The binder covered a mostly helical surface at the C-terminal end of a BTB domain-containing protein from Panagrolaimus davidi, where greasy side chains lay among charged ones.

Target sequence: MDISDVSLCVGGEEIKAHKLILYLHSPCLAAMIKQDDWETAGTTKIDIEGFAPLTVQKALEFMYTESIAQVDELQVDQMMELSRFATMFSISDLKDFVNNQIINAVNTATACQLANLSMEYNEDAIHTTALEFITKNLQAIKLDESFEKLSGENAKAILRML

Starting minibinder, 78 residues: MRRKVEEALKIYDDISRRYRKLISKYEELDDDDDDDDDELSEELEEIGEPKEIMSRALKAAIRIVAEEEEEEEERRRQ

The predicted pose of the binder on its target:
């Protein structure tokens, strides 16, 4: 019987979950649960701001199953947002899982956007991986349409590496 | 070619430094004082266009370096 006892309110949506699962995976979410009135029998509601519902759904999938089905089909910005969610709510296993998927899947179509996002989010390992990929694959990178999205700061860094 | 790349990097660094100084001024202002924000926003816009132009120039420089590496590698294979 999967009777939920907590709702994550995300962008006007309610995503039902179980307090125990959140408690086991996130010190930050556990602290929010502890503010619940122990004498009240109702479902706890937690507001999640700054994240898309899909991100929260994928984070929950990981908390329940320790994996994310078809993670390789997520777009770069979706994976980086999931990494940001894991950081904000201190879900270290999710962080390691997602960042390893990002690093292992860097390709010509994703490297420039990853360089931009990883620099913005201070993700040093992803950033280094993206810049190394770009410098080692310049012939393909210069022809890919995503190259025009590369930031000036990353372009400067690449020029100094060449 | 490398001289032109170095000049572009210096120009980009100068523009970026000026932009960071403006952002620092914005952070020093009281968030409740909207009149100062209008003047600062105009200064940021004035610097933003050259910064974007130089960003495109740096990417063009990367393409040029990539072409030079391709031509040099081809000569080594002959």
């Amino acid at each position: 019987m999967d009777i939920s006892d907590v709702s994550l309110c995300v962008g006007g949506e309610e995503i039902k979950a179980h307090k125990l699962i959140l408690y086991l995976h996130s010190p930050c979410l556990a602290a929010m649960i502890k503010q619940d009135d122990w004498e009240t029998a109702g479902t706890t509601k937690i507001d999640i701001e700054g994240f898309a519902p899909l991100t929260v759904q994928k984070a929950l999938e990981f908390m329940y199953t320790e994996s994310i089905a078809q993670v390789d089909e997520l777009q770069v910005d979706q994976m980086m947002e999931l990494s940001r969610f894991a950081t904000m709510f201190s879900i270290s296993d999710l962080k390691d899982f997602v960042n390893n998927q990002i690093i292992n899947a860097v390709n010509t179509a994703t490297a420039c956007q990853l360089a931009n996002l990883s620099m913005e989010y201070n993700e040093d390992a992803i950033h280094t991986t993206a810049l190394e990929f770009i410098t080692k694959n310049l012939q393909a990178i210069k022809l890919d349409e995503s190259f025009e999205k590369l930031s000036g700061e990353n372009a400067k860094a690449i020029l100094r590496m060449l | 070619m490398r001289r032109k790349v170095e000049e572009a990097l210096k120009i980009y660094d100068d523009i970026s430094r000026r932009y960071r100084k403006l952002i620092s001024k914005y952070e020093e202002l009281d968030d409740d004082d909207d009149d100062d924000d209008d003047e600062l926003s105009e200064e940021l816009e004035e610097i933003g266009e050259p910064k974007e132009i130089m960003s495109r120039a740096l990417k063009a420089a990367i393409r040029i370096v990539a072409e030079e590496e391709e031509e040099e590698e081809e000569r080594r294979r002959q």

Binder helix 1 ran past target residues G152 to R160, while helix 2 reached across F147 and L159 toward L138 and K142. All structures and binding effects here were computed rather than measured. Each variant was compared with the parent sequence, meaning the best design up to that point.

## Variant 1: E69Q

With E69Q in helix 2, predicted affinity rose. The glutamate had only grazed target L138, while the glutamine also brushed Q139 and L162. These contacts were faint, but shedding a charge beside the leucines may have helped. The replacement was carried forward.

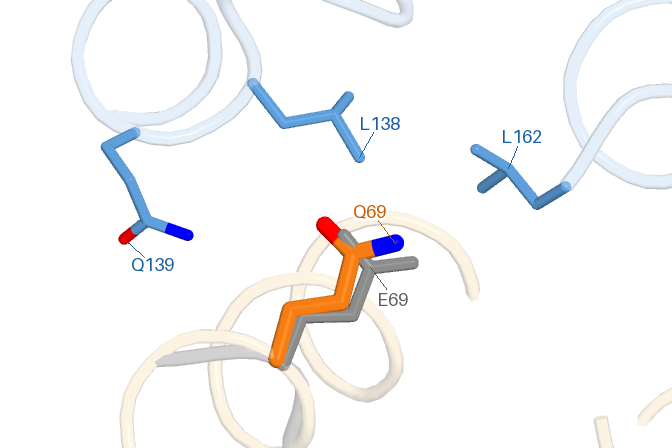
E69Q beside target L138, Q139 and L162, with the old side chain gray, the new one orange and target residues blue. The close-ups each come from a single predicted structure, whose polar contacts are dashed; only those that persist from model to model count as bonds in the text.

## Variant 2: D13E

For D13E in helix 1, the predicted verdict was unfavorable. The aspartate had formed salt bridges with target K156 and R160. The longer glutamate kept only the K156 bridge and came close to target E153, where like charges probably repelled.

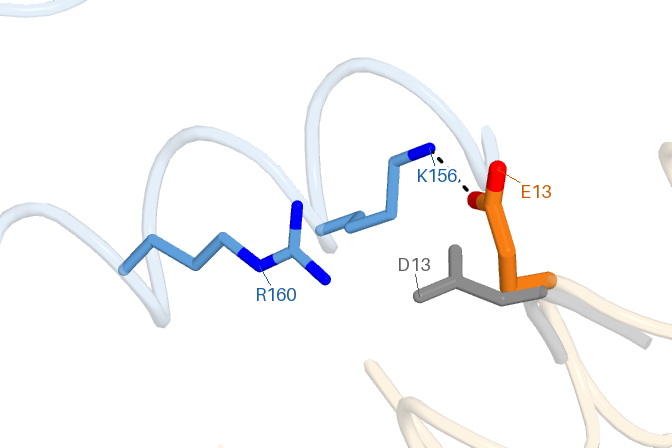
D13E with target K156 and R160.

## Variant 3: R63V

Introducing R63V in helix 2 brought little change in modelled binding. Valine rested against target K142 and F147, giving up the arginine's salt bridge to E148 and hydrogen bond to the K142 backbone. Those polar links seemed replaceable, though the parent kept R63.

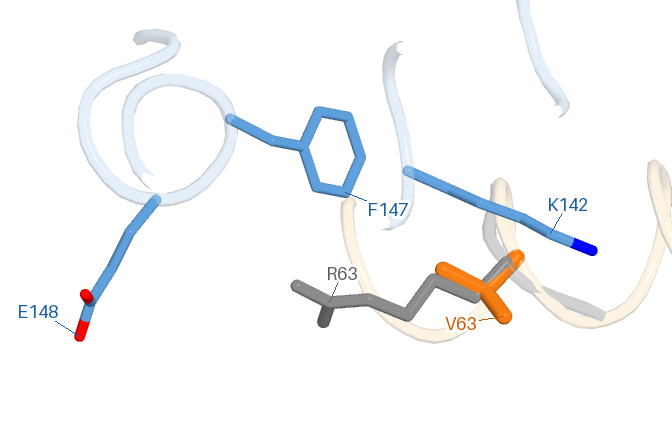
R63V with target K142, F147 and E148.

## Variant 4: I62M, V65N, E70K

Grafting I62M, V65N and E70K onto helix 2 greatly loosened the predicted grip, and no reliable bound arrangement emerged. I62 had nestled among target F147, A155, I158 and L159, V65 had met L162, and E70 had paired with K142. Altered hydrophobic packing or the charge reversal could have been responsible.

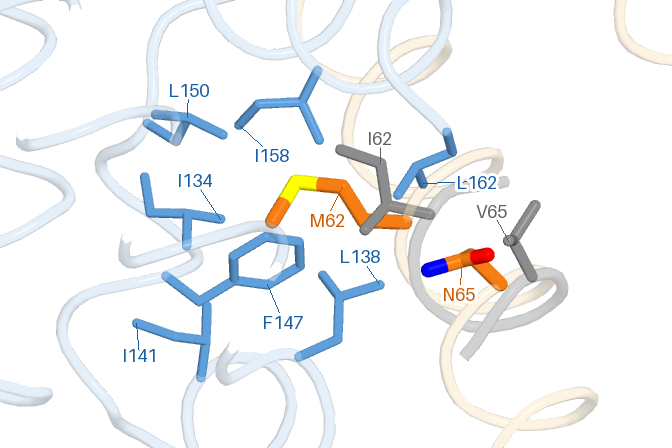
I62M and V65N laid onto the earlier design's pose, with target I134, L138, I141, F147, L150, I158 and L162.

## Variant 5: E67D

Relative to the parent, E67D left the computed interaction about as strong. The shorter acid turned a glancing contact between helix 2 and target K142 into a salt bridge, while binder K59 lost its packing against target E148. The replacement was not retained here.

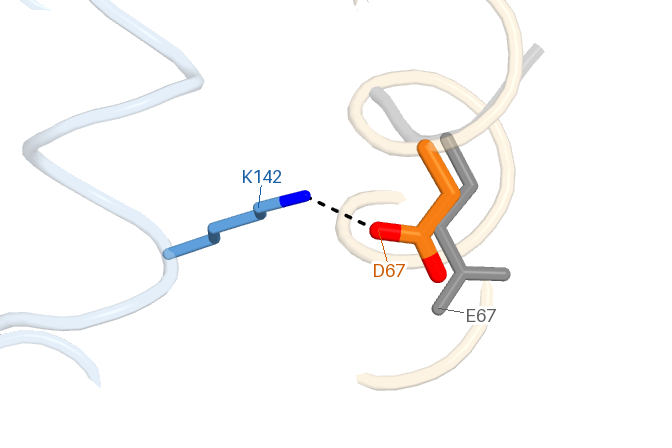
E67D with target K142.

## Variant 6: K59V

The binder bearing K59V was predicted to stick better and became the parent. Valine stayed against target F147 and E148 but lost the lysine's hydrogen bonds to the E148 and L150 backbones. Binder R56 took those over, suggesting that a compact hydrophobic residue here left room for its helix 2 neighbor. Binder E6 also gained a salt bridge to target R160.

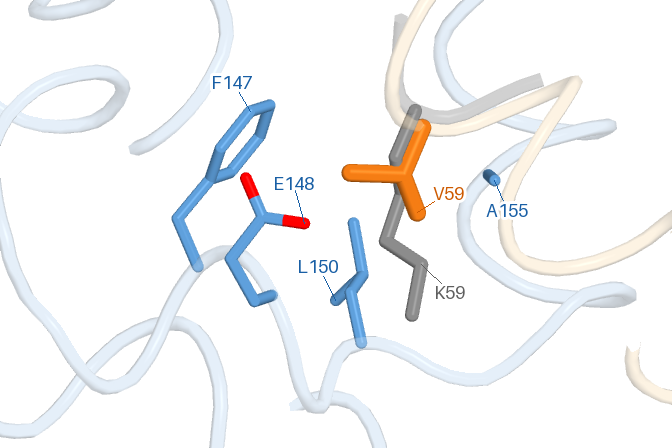
K59V with target F147, E148, L150 and A155.

## Variant 7: Y12F, S16A, Q69R

With Y12F, S16A and Q69R, expected affinity fell. Phenylalanine still covered target G152, E153 and K156 but lacked the tyrosine's hydrogen bonds to E153, and A16 lost the serine's faint contact there. R69 hydrogen-bonded to the target L162 backbone, while binder I62 slipped off target L138. No single replacement could be blamed.

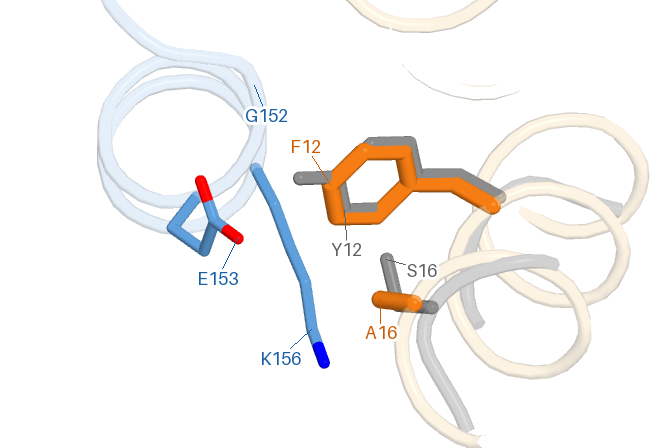
Y12F and S16A with target G152, E153 and K156.

## Variant 8: Y12F, V59A

For Y12F with V59A, the modelled verdict was strongly unfavorable. The ring again stayed in place without its hydrogen bonds. Alanine reached target F147 but no longer E148, and the binder's E6 and I62 lost target R160 and L138, respectively. Thinner packing may have contributed, though V59A was never tested alone.

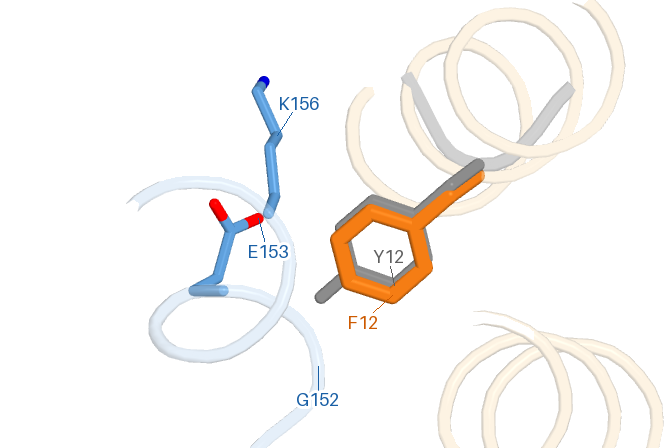
Y12F with target G152, E153 and K156.

## Variant 9: L9K, Y12Q, E70D

Introducing L9K, Y12Q and E70D severely impaired predicted binding, leaving the binder's placement uncertain. L9 had leaned on target K156 and R160, so a lysine there would have faced positive charges. The variant also removed the ring over target G152 and shortened the acid that had paired with K142.

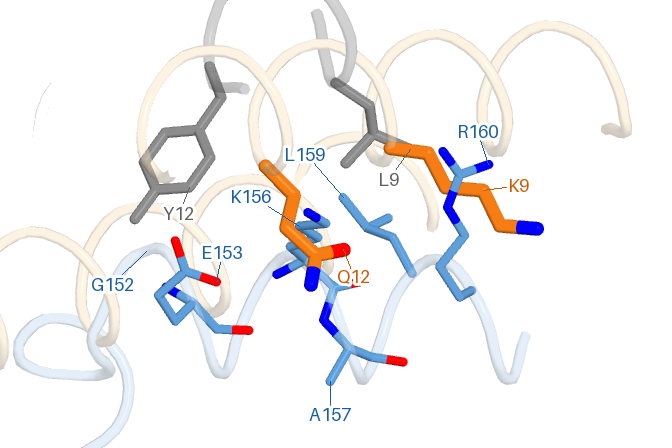
Y12Q and L9K laid onto the earlier design's pose, with target G152, E153, K156, A157, L159 and R160.

## Variant 10: L58R, E70L

Putting L58R and E70L into the parent sharply loosened its computed hold, and no dependable complex was found. Binder L58 had sat against target K156 and L159, a setting likely to disfavor a bulky positive residue. Leucine at 70 also could not form the salt bridge to target K142.

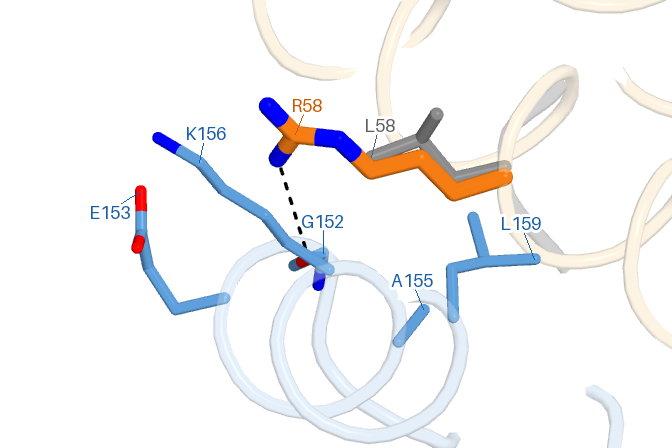
L58R with target G152, E153, A155, K156 and L159.

## Variant 11: E6M, I62V, E70P

Together, E6M, I62V and E70P made the predicted interaction much weaker. Valine retained the isoleucine's partners in the target's hydrophobic patch, but M6 and P70 made no steady contact, forfeiting salt bridges to target R160 and K142. Proline may also have disturbed helix 2.

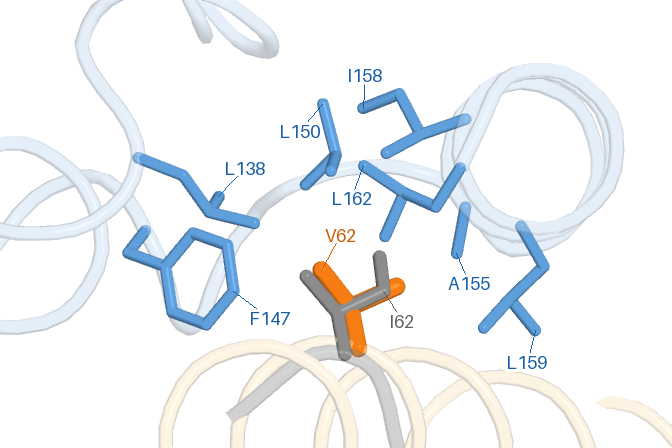
I62V with target L138, F147, L150, A155, I158, L159 and L162.

## Variant 12: D13G, A66T, E67N

The binder carrying D13G, A66T and E67N was expected to stick far worse, and its position could not be modelled reliably. Glycine removed the acid facing target K156, and asparagine the one near K142. Threonine may have crowded the spot where A66 had met target L138 and Q139.

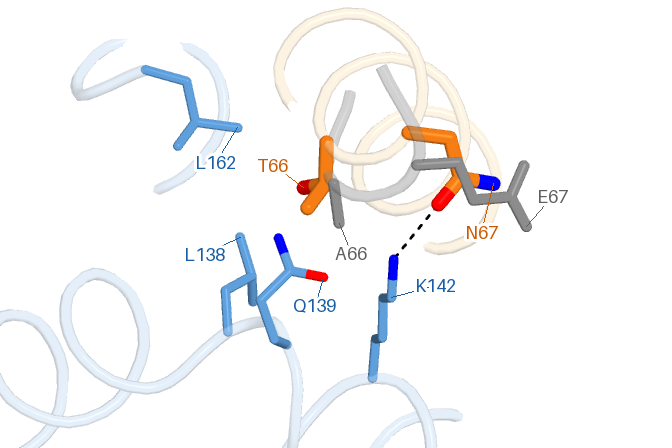
A66T and E67N with target L138, Q139, K142 and L162.

## Variant 13: L9A

With L9A alone, predicted affinity dropped. Alanine still touched target K156 but fell short of R160. The salt bridge from binder E6 to target R160 and a hydrogen bond from binder Y12 to target E153 also disappeared. Position 9 apparently needed bulk to seat helix 1.

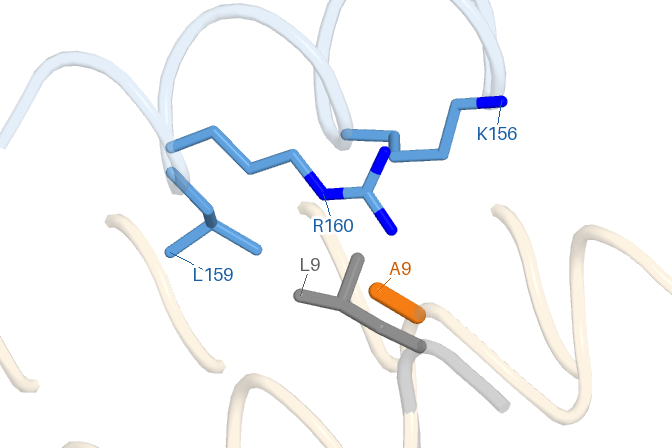
L9A with target K156, L159 and R160.

## Variant 14: R17A, S55A

For R17A with S55A, the computed verdict was neutral. Binder position 17 made no steady contact either way, and A55 merely skimmed target G152 and A155, where serine had skimmed G152. Both sites seemed peripheral, and the parent stayed unchanged.

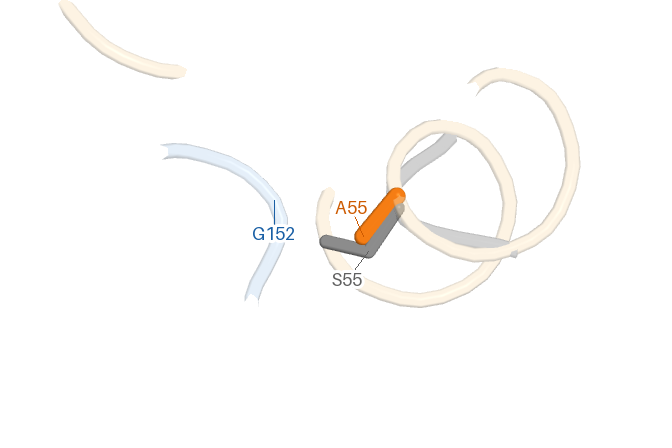
S55A with target G152.

## Variant 15: Y12L

Introducing Y12L badly impaired modelled binding, with no trustworthy placement for the binder. Tyrosine had lain over target G152, E153 and K156. Glycine leaves the backbone exposed, and a flat ring probably covered it in a way that branched leucine could not.

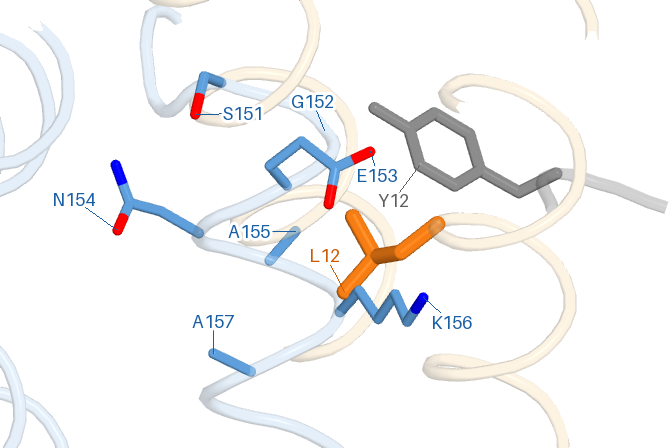
Y12L laid onto the earlier design's pose, with target S151, G152, E153, N154, A155, K156 and A157.

## Variant 16: V5I, L9I

Adding V5I and L9I to helix 1 tightened the predicted grip, and both were carried forward. I5 kept the valine's contact with target L159, while I9 reached L159 as well as K156 and R160. Fuller coverage of that leucine was a plausible cause, although the two contributions were not separated.

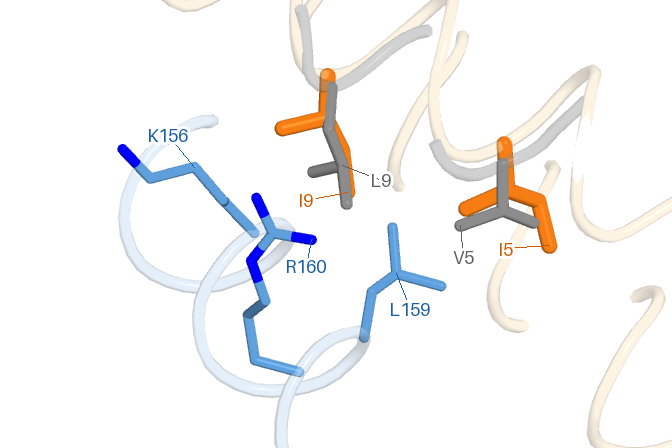
L9I and V5I with target K156, L159 and R160.

## Variant 17: Y12F

On its own, Y12F made the computed interaction neither stronger nor weaker. The ring remained over target G152 and E153 without the hydrogen bonds, and binder K51 gained a salt bridge to E153. In this parent, which kept its tyrosine, the ring seemed to matter more than the hydroxyl. That cast suspicion on the other replacements in variants 7 and 8.

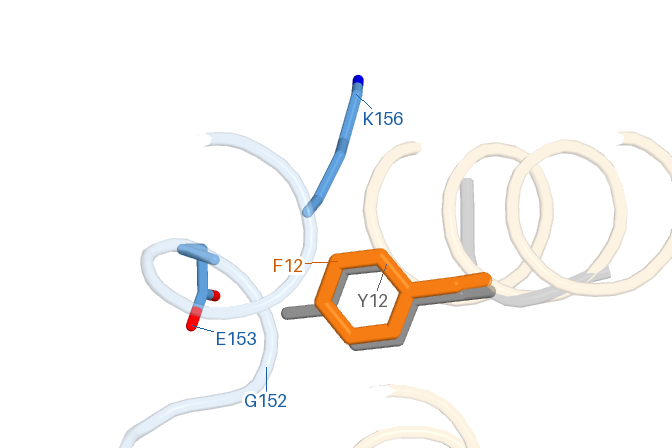
Y12F with target G152, E153 and K156.

## Variant 18: Y12A, E70F

The binder with Y12A and E70F was predicted to hold on much less well. Alanine lost target G152 and E153 and only grazed K156. F70 lay against target Q139 but could not pair with K142, which binder E67 engaged instead. Losing the ring was a likely contributor, given Y12L.

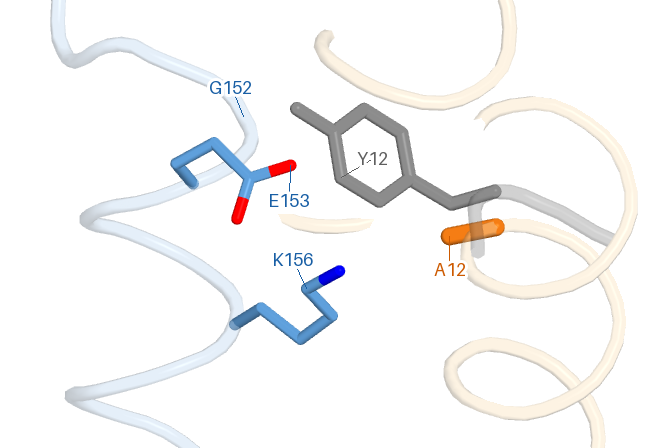
Y12A with target G152, E153 and K156.

## Variant 19: K4E, S55A, E67D

With K4E, S55A and E67D, expected affinity increased, and all three were kept. D67 formed a salt bridge to target K142, A55 skimmed G152 as serine had, and position 4 remained out of steady contact. E67D and S55A had each appeared in neutral variants, so the contacts did not clearly explain this gain.

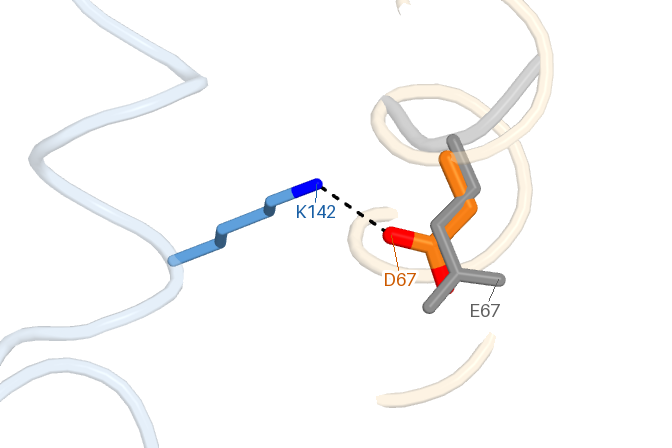
E67D with target K142.

## The resulting design

Variant 19 was the best overall, combining K4E, V5I, L9I, S55A, K59V, E67D and E69Q. Its interface was modelled with confidence, and its predicted binding was far better than that of the starting design.

Final sequence: MRREIEEAIKIYDDISRRYRKLISKYEELDDDDDDDDDELSEELEEIGEPKEIMARALVAAIRIVADEQEEEEERRRQ

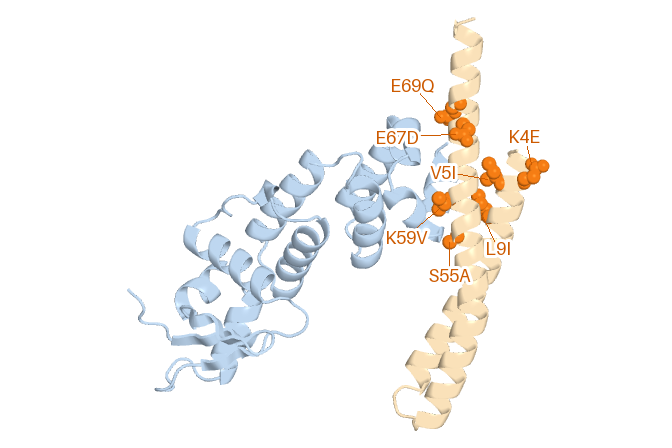
The whole final complex, with the target pale blue, the binder pale orange and side chains that differ from the start as orange spheres.

## What this target wants from a binder

The predictions favored a hydrophobic center. Binder I5, I9, L58, A61 and I62 surrounded target L159, with I62 also reaching L138, F147, A155 and I158. Compact V59 suited target F147 better than lysine did, while V65 and A66 covered target L162 and L138. Binder position 12 called for an aromatic ring over target G152 and E153, with tyrosine and phenylalanine about equal in the one direct comparison.

Around that center, the predictions favored aspartate at binder position 13 facing target K156, and neutral glutamine over glutamate at 69. Binder D67 and E70 paired with target K142. Every variant that replaced E70 fared far worse, though each carried other replacements too.

The clearest things to avoid were leucine at 12, alanine at 9 and glutamate at 13. Positive charges at 9 or 58, a polar residue at 65 and proline at 70 also looked risky, on the weaker evidence of combined replacements.